# A nanobody against the Rho-binding antiterminator

The starting design is a 119-residue nanobody that lies across the strands of the Rho-binding antiterminator and reaches a loop near its C-terminus. Every structure and outcome here is a computational prediction, untested by experiment.

Target: MPNVSPATASYSVQGMLREYLGSGQLTEVIYRDSAGQVCQVHDVIRDLCSRAGQDFLLLGRGTLLPFDHVITINGRLLTDSAG

Starting nanobody: EVQLLESGGGLVQPGGSLRLSCAASGRISRFLLLAWFRQAPGKERELVSEIFVNGIIRYADSVKGRFTISRDNSKNTLYLQMNSLKPEDTAVYYCNAATVTRGGSNQYWGQGTLVTVSS

Residues are numbered sequentially along each chain, without an antibody numbering scheme. The target's R32 is surrounded by the binder's L33, F37, E50 and N96, with E50 forming a salt bridge and N96 a hydrogen bond. CDR3 runs along the target strand from Q37 to Q40, while CDR2 rests against target I71, L77 and T79. Each mutant is made from the running best and compared with it. Substitutions always refer to the binder.

## CDR2 and the edge of CDR3

The mutant R58→S with G104→S is predicted to be harmless, with no real gain, so the starting design stays. Serine touches target P2 as arginine does, and S104 keeps the backbone hydrogen bond to target Q40. That bond needs no particular side chain, which may be why a small one is tolerated.

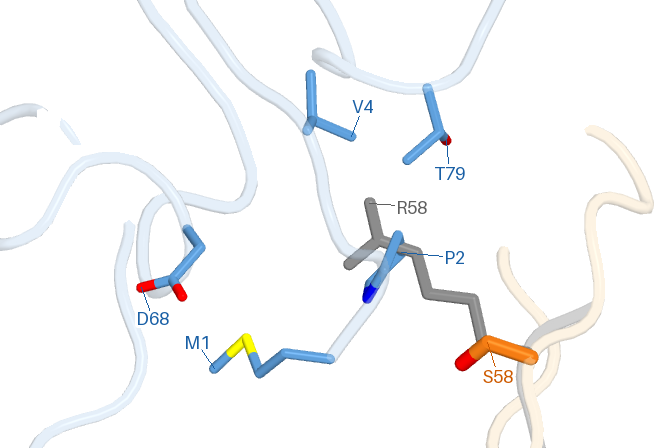
R58→S near target P2, D68 and T79, with the old side chain in gray, the new one in orange and target residues in blue. The close-ups each come from a single predicted structure, whose polar contacts are dashed; some don't hold up in repeat predictions, and the text doesn't count them.

F52→L with Y59→L is also expected to leave affinity about the same and is not kept. Leucine at 52 trades the phenylalanine's contacts with target I71 and T79 for one with L77, so it still finds a hydrophobic partner. Position 59 has no lasting target contact with either residue.

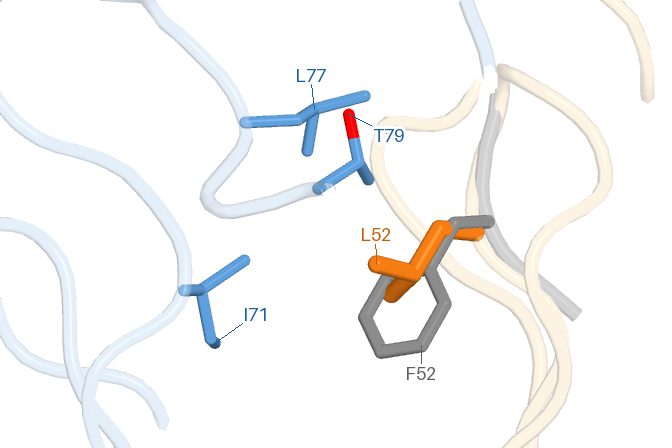
F52→L beside target I71, L77 and T79.

Combining F52→M with N96→G is predicted to be very harmful. The mutant cannot be placed reliably on the target, so its contacts are unknown. Glycine removes the amide that hydrogen-bonds to target R32, and methionine replaces a rigid ring with a flexible chain. Either could be responsible.

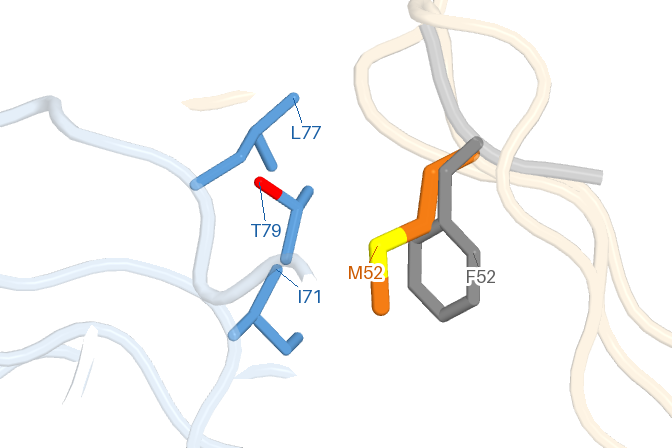
F52→M beside target I71, L77 and T79.

With F52→W and R58→E, the design is expected to be a much weaker binder, again without a trustworthy binding mode. The indole may be too large for the spot against target I71 and T79, and glutamate reverses the charge of a residue lying against target P2, near the acidic D68.

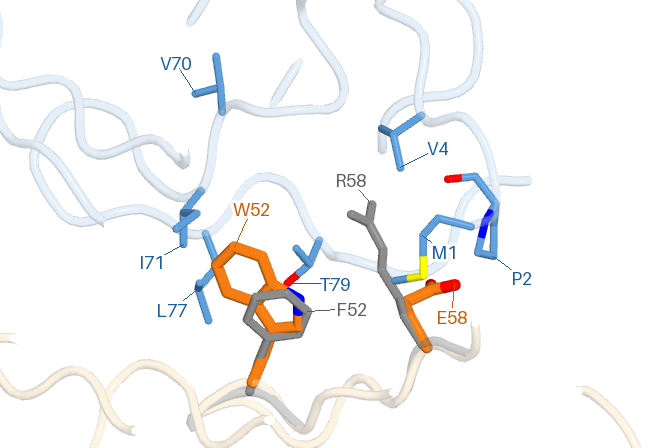
F52→W and R58→E laid onto the earlier design's pose, with target P2, I71, L77 and T79.

I57→T together with G103→E is predicted to be helpful, and this mutant becomes the running best. The substituted residues offer little explanation: position 57 has no consistent target contact before or after, and 103 only grazes target Q40. Nearby, binder I56 gains contact with target D80 and binder T101 makes a backbone hydrogen bond to target Q40, so the effect may come through loop shape.

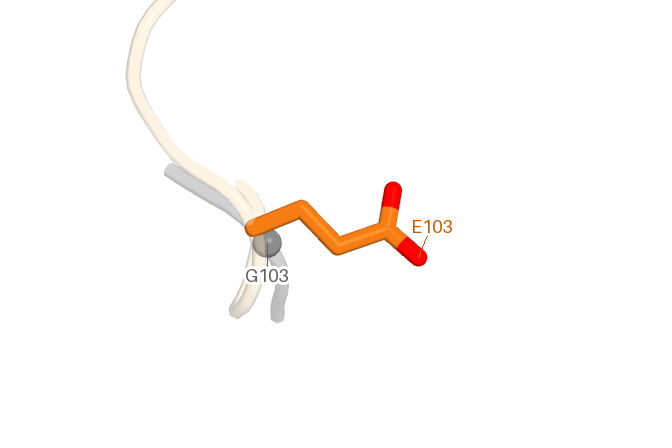
G103→E, with no target residue close enough to be drawn.

## The strand face and its flanking loops

The pair L33→Y and G104→Y is expected to reduce affinity sharply, and no dependable pose emerges. In the running best, L33 fits against target R32 and I71, while G104 offers its backbone to target Q40. Large rings could plausibly crowd either place.

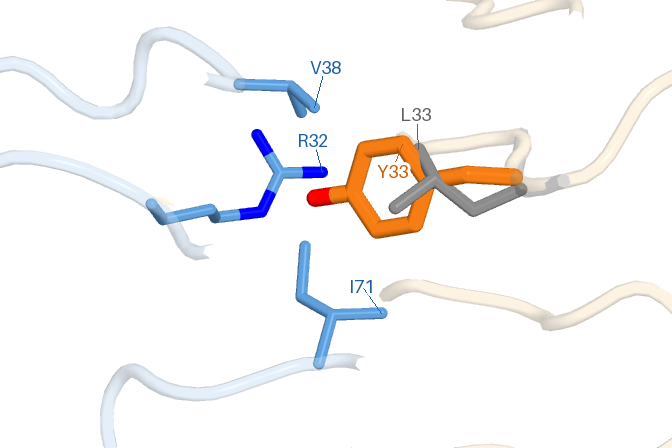
L33→Y laid onto the earlier design's pose, with target R32, V38 and I71.

N54→R with T101→G is predicted to be very harmful, leaving the complex uncertain. A long, charged arginine may suit the contact with target L77 poorly. Glycine could still make T101's backbone hydrogen bond to target Q40, but its flexibility might loosen CDR3.

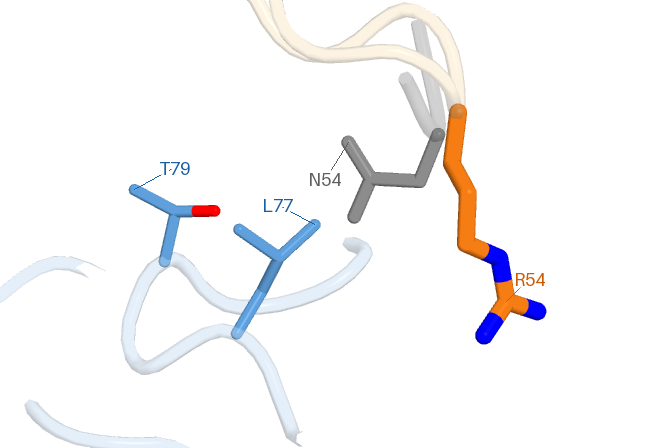
N54→R laid onto the earlier design's pose, near target L77 and T79.

The mutant carrying R58→P and G104→L is expected to be a weaker binder. Proline keeps the contact with target P2 but loses the one arginine now makes with T79, and binder I56 comes away from target D80. L104 gives up the backbone bond to target Q40 and finds nothing in its place. Since serine preserves that bond, leucine's bulk may be the difficulty.

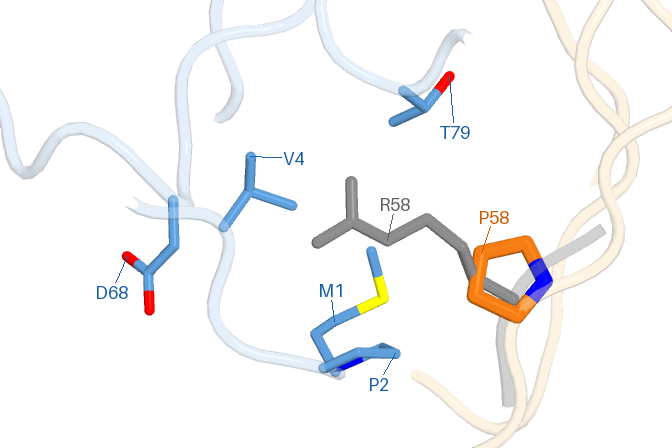
R58→P near target P2, D68 and T79.

E50→R with V100→P is predicted to do great harm, and the nanobody has no convincing placement. The first substitution turns the salt bridge with target R32 into a likely repulsion between arginines. The second replaces the valine against target I30 with a residue that restricts the backbone. Their effects cannot be separated.

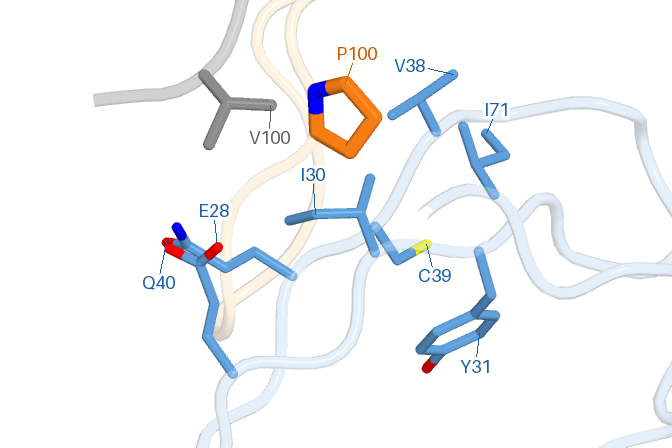
V100→P laid onto the earlier design's pose, near target I30, V38 and Q40.

## CDR2 and the target's C-terminal loop

I56→G with R58→K is expected to enhance affinity greatly, and both pass into the running best. Lysine leaves target P2, stays against T79 and hydrogen-bonds to the backbone of target D68, a good use of its terminal amine. Glycine gives up isoleucine's contacts with target T79 and D80 and only brushes the stretch from T79 to A82, while binder N54 gains target S81. Removing the side chain may let the two loops settle together, though the credit belongs to the pair.

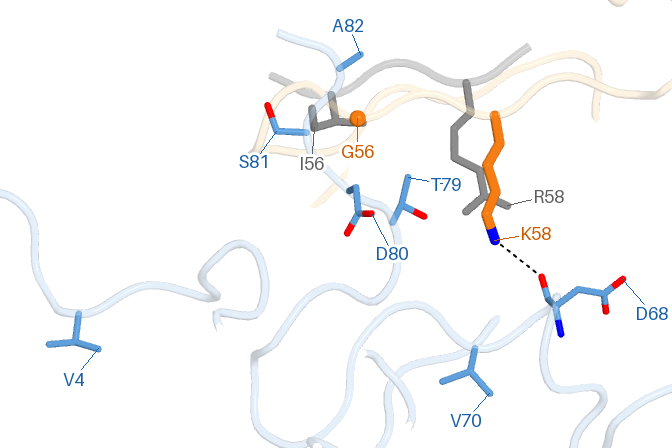
R58→K and I56→G with target D68 and the loop from T79 to A82.

N54→F with K58→Y is predicted to give a far weaker binder, with no reliable pose. By now N54 touches target L77 and S81 and hydrogen-bonds to the backbone of T79, which a phenylalanine side chain cannot do. Tyrosine, meanwhile, removes the amine that reaches target D68.

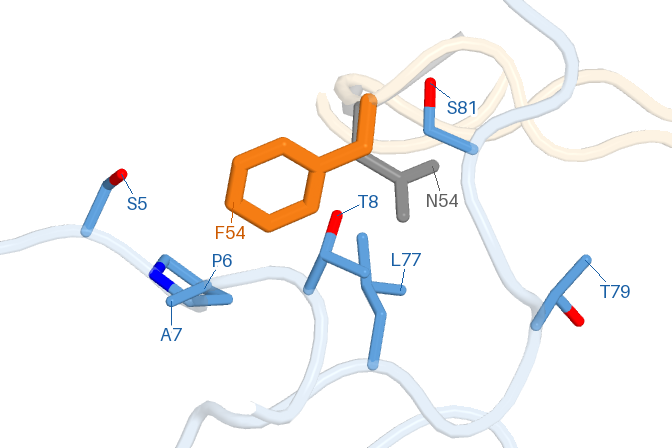
N54→F laid onto the earlier design's pose, near target L77, T79 and S81.

## CDR3 along the target strand

S105→V with Q107→N is expected to make a stronger binder and becomes the running best. Valine exchanges serine's hydrogen bond to the backbone of target V38 for hydrophobic contact with target I30 and V38. The shorter N107 still lies against target Q37 and V38 and bonds to the V38 backbone, though it drops the hydrogen bond to Q37. Binder W109 gains contact with target Q37, while binder T101 and G104 lose their bonds to target Q40. Covering the nonpolar patch may outweigh those losses.

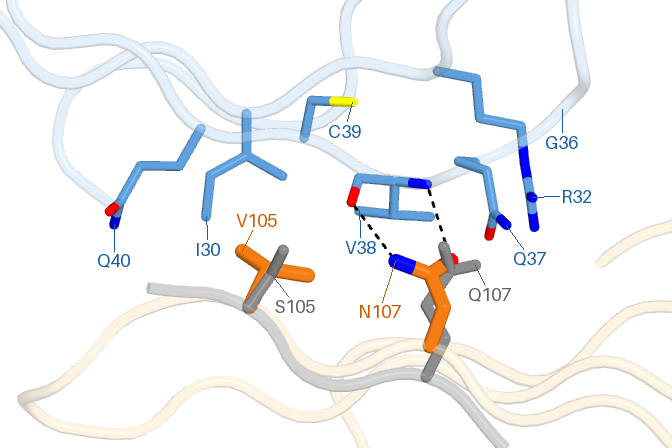
Q107→N and S105→V against target I30, Q37, V38 and Q40.

G55→K with N107→Y is predicted to be very harmful. Tyrosine makes new hydrogen bonds to target R32 and the G36 backbone, but loses the one to the V38 backbone. Binder L33 and F37 come off target R32, and binder L32 off target I30, suggesting that the ring disturbs the center of the interface. K55 merely skims target A82, although losing glycine could also strain CDR2.

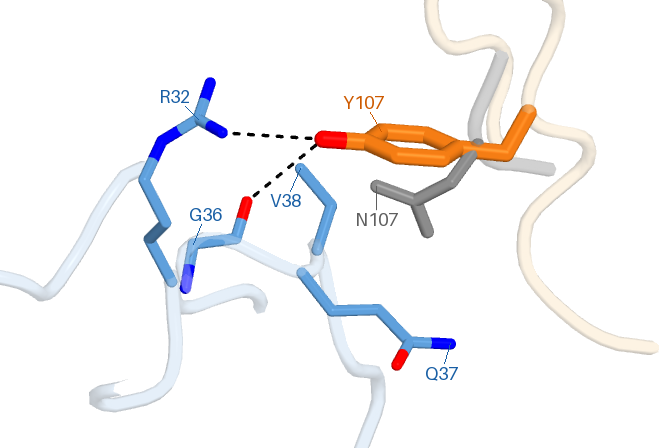
N107→Y near target R32, G36, Q37 and V38.

## The patch around target I71 and L77

The substitutions F52→Y and N54→Q are expected to reduce affinity. Tyrosine holds target I71 and L77 but loses T79. Glutamine keeps L77 while losing S81 and the hydrogen bond to the T79 backbone. Both changes are chemically modest, so the fit here seems sensitive to a little extra length.

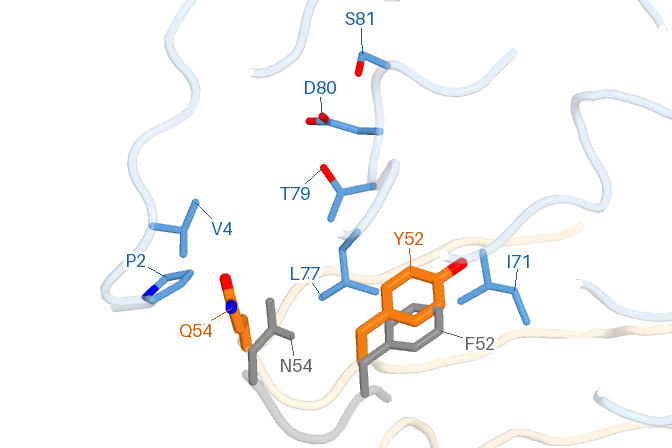
N54→Q and F52→Y with target I71, L77, T79 and S81.

A large drop in affinity is predicted for L32→Y with L33→F. Y32 loses the leucine's hold on target I30 and I71. F33 keeps target I71 and reaches I30 and V38, but leaves R32. Binder N54 also loses its bond to target T79, and binder V105 its contact with target I30, as though the rings shift the whole nanobody.

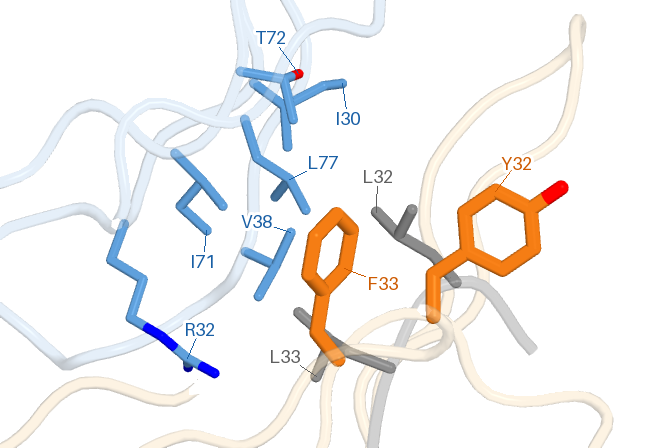
L33→F and L32→Y near target I30, R32, V38 and I71.

## The CDR2 turn and CDR3

G55→F with V105→W is expected to give a much weaker binder, whose position on the target is unresolved. Tryptophan may overfill the space valine occupies against target I30 and V38. Phenylalanine adds bulk where glycine passes lightly by target S81 and A82.

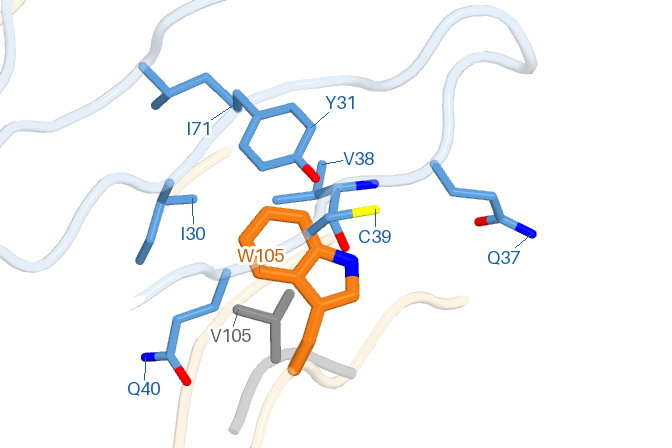
V105→W laid onto the earlier design's pose, near target I30, V38 and Q40.

K58→R with A98→Y is predicted to be very harmful. Arginine only grazes target D68, without lysine's hydrogen bond. Tyrosine touches target V38 as alanine does, but binder L33 and F37 lose target R32, and F37 also loses G36. The larger side chain at 98 may wedge the surfaces apart.

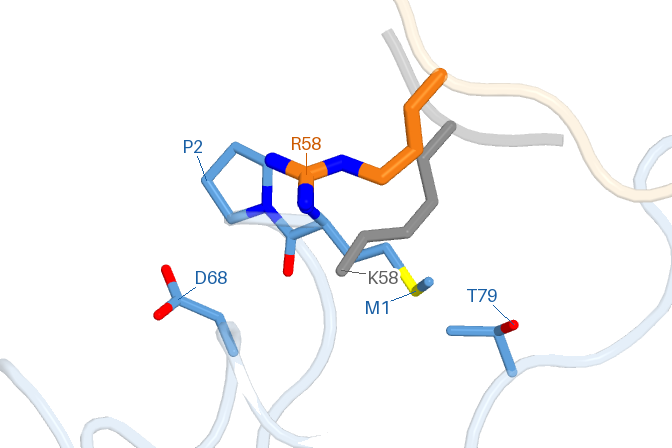
K58→R near target D68 and T79.

For R102→P with G104→T, the prediction is harmless but no better, and the running best stands. Proline skims target E28, Q40 and H42, where arginine has no stable contact. T104 and binder T101 make backbone hydrogen bonds to target Q40, while binder V105 moves from target I30 toward Q40. These exchanges seem to cancel.

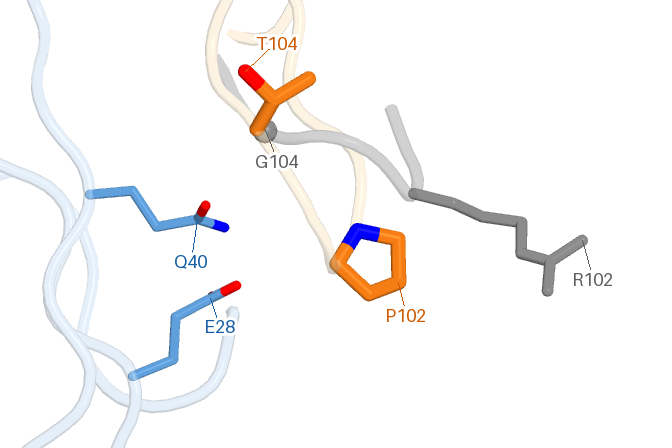
R102→P and G104→T near target E28 and Q40.

G55→V with K58→R is expected to reduce affinity greatly. This time arginine keeps the hydrogen bond to the backbone of target D68, so its loss cannot be the cause. Valine meets target L77, while binder N54 loses both L77 and its bond to the T79 backbone, and binder L32 loses target I30. Valine may displace its neighbor or distort the turn, though no mutant tests it alone.

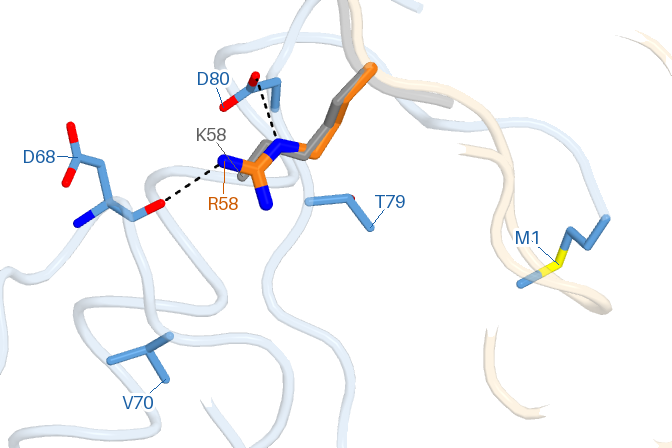
K58→R near target D68, T79 and D80.

## What the target asks of a binder

The best design overall carries I56→G, I57→T, R58→K, G103→E, S105→V and Q107→N. It is predicted to be a much stronger binder than the start, with a confidently modelled interface.

Final nanobody: EVQLLESGGGLVQPGGSLRLSCAASGRISRFLLLAWFRQAPGKERELVSEIFVNGGTKYADSVKGRFTISRDNSKNTLYLQMNSLKPEDTAVYYCNAATVTREGVNNYWGQGTLVTVSS

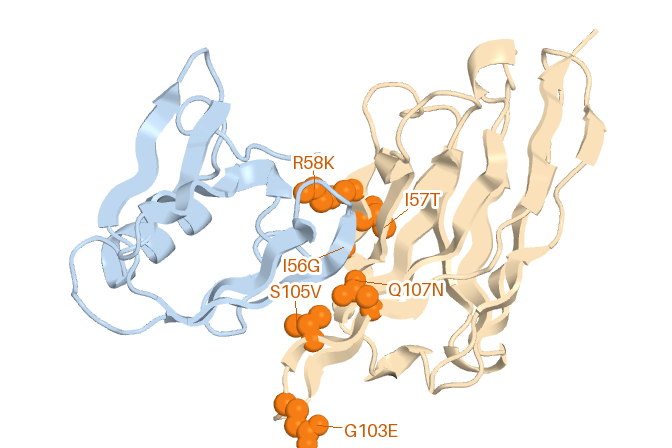
The final complex, with the target in pale blue, the binder in pale orange and the side chains that differ from the start as orange spheres.

Because substitutions come in pairs, preferences at single positions are inferences. Around target R32, the predictions favor an acid at binder position 50 and an amide at 96, enclosed by L33 and F37. Over target I30, V38 and I71, they favor compact aliphatic residues: the binder's L32, L33, A98, V100 and V105. Along the strand edge, binder N107 bonds to the target V38 backbone and binder W109 meets target Q37. Hydrogen bonds to target Q40 appear dispensable, and binder position 104 accepts glycine, serine or threonine.

In CDR2, the predictions favor phenylalanine at 52 against target I71, L77 and T79, with leucine tolerated in the starting design. They also favor asparagine at 54 for the target T79 backbone, glycines at 55 and 56 beside the target's loop, and lysine at 58 for the target D68 backbone.

What they mainly disfavor is added bulk: every mutant that introduces an aromatic ring or enlarges one is predicted to bind more weakly. The same holds for every mutant replacing binder G55, N54, N96 or E50. New contacts appear to be worth little when they cost the fit around target R32 or the C-terminal loop.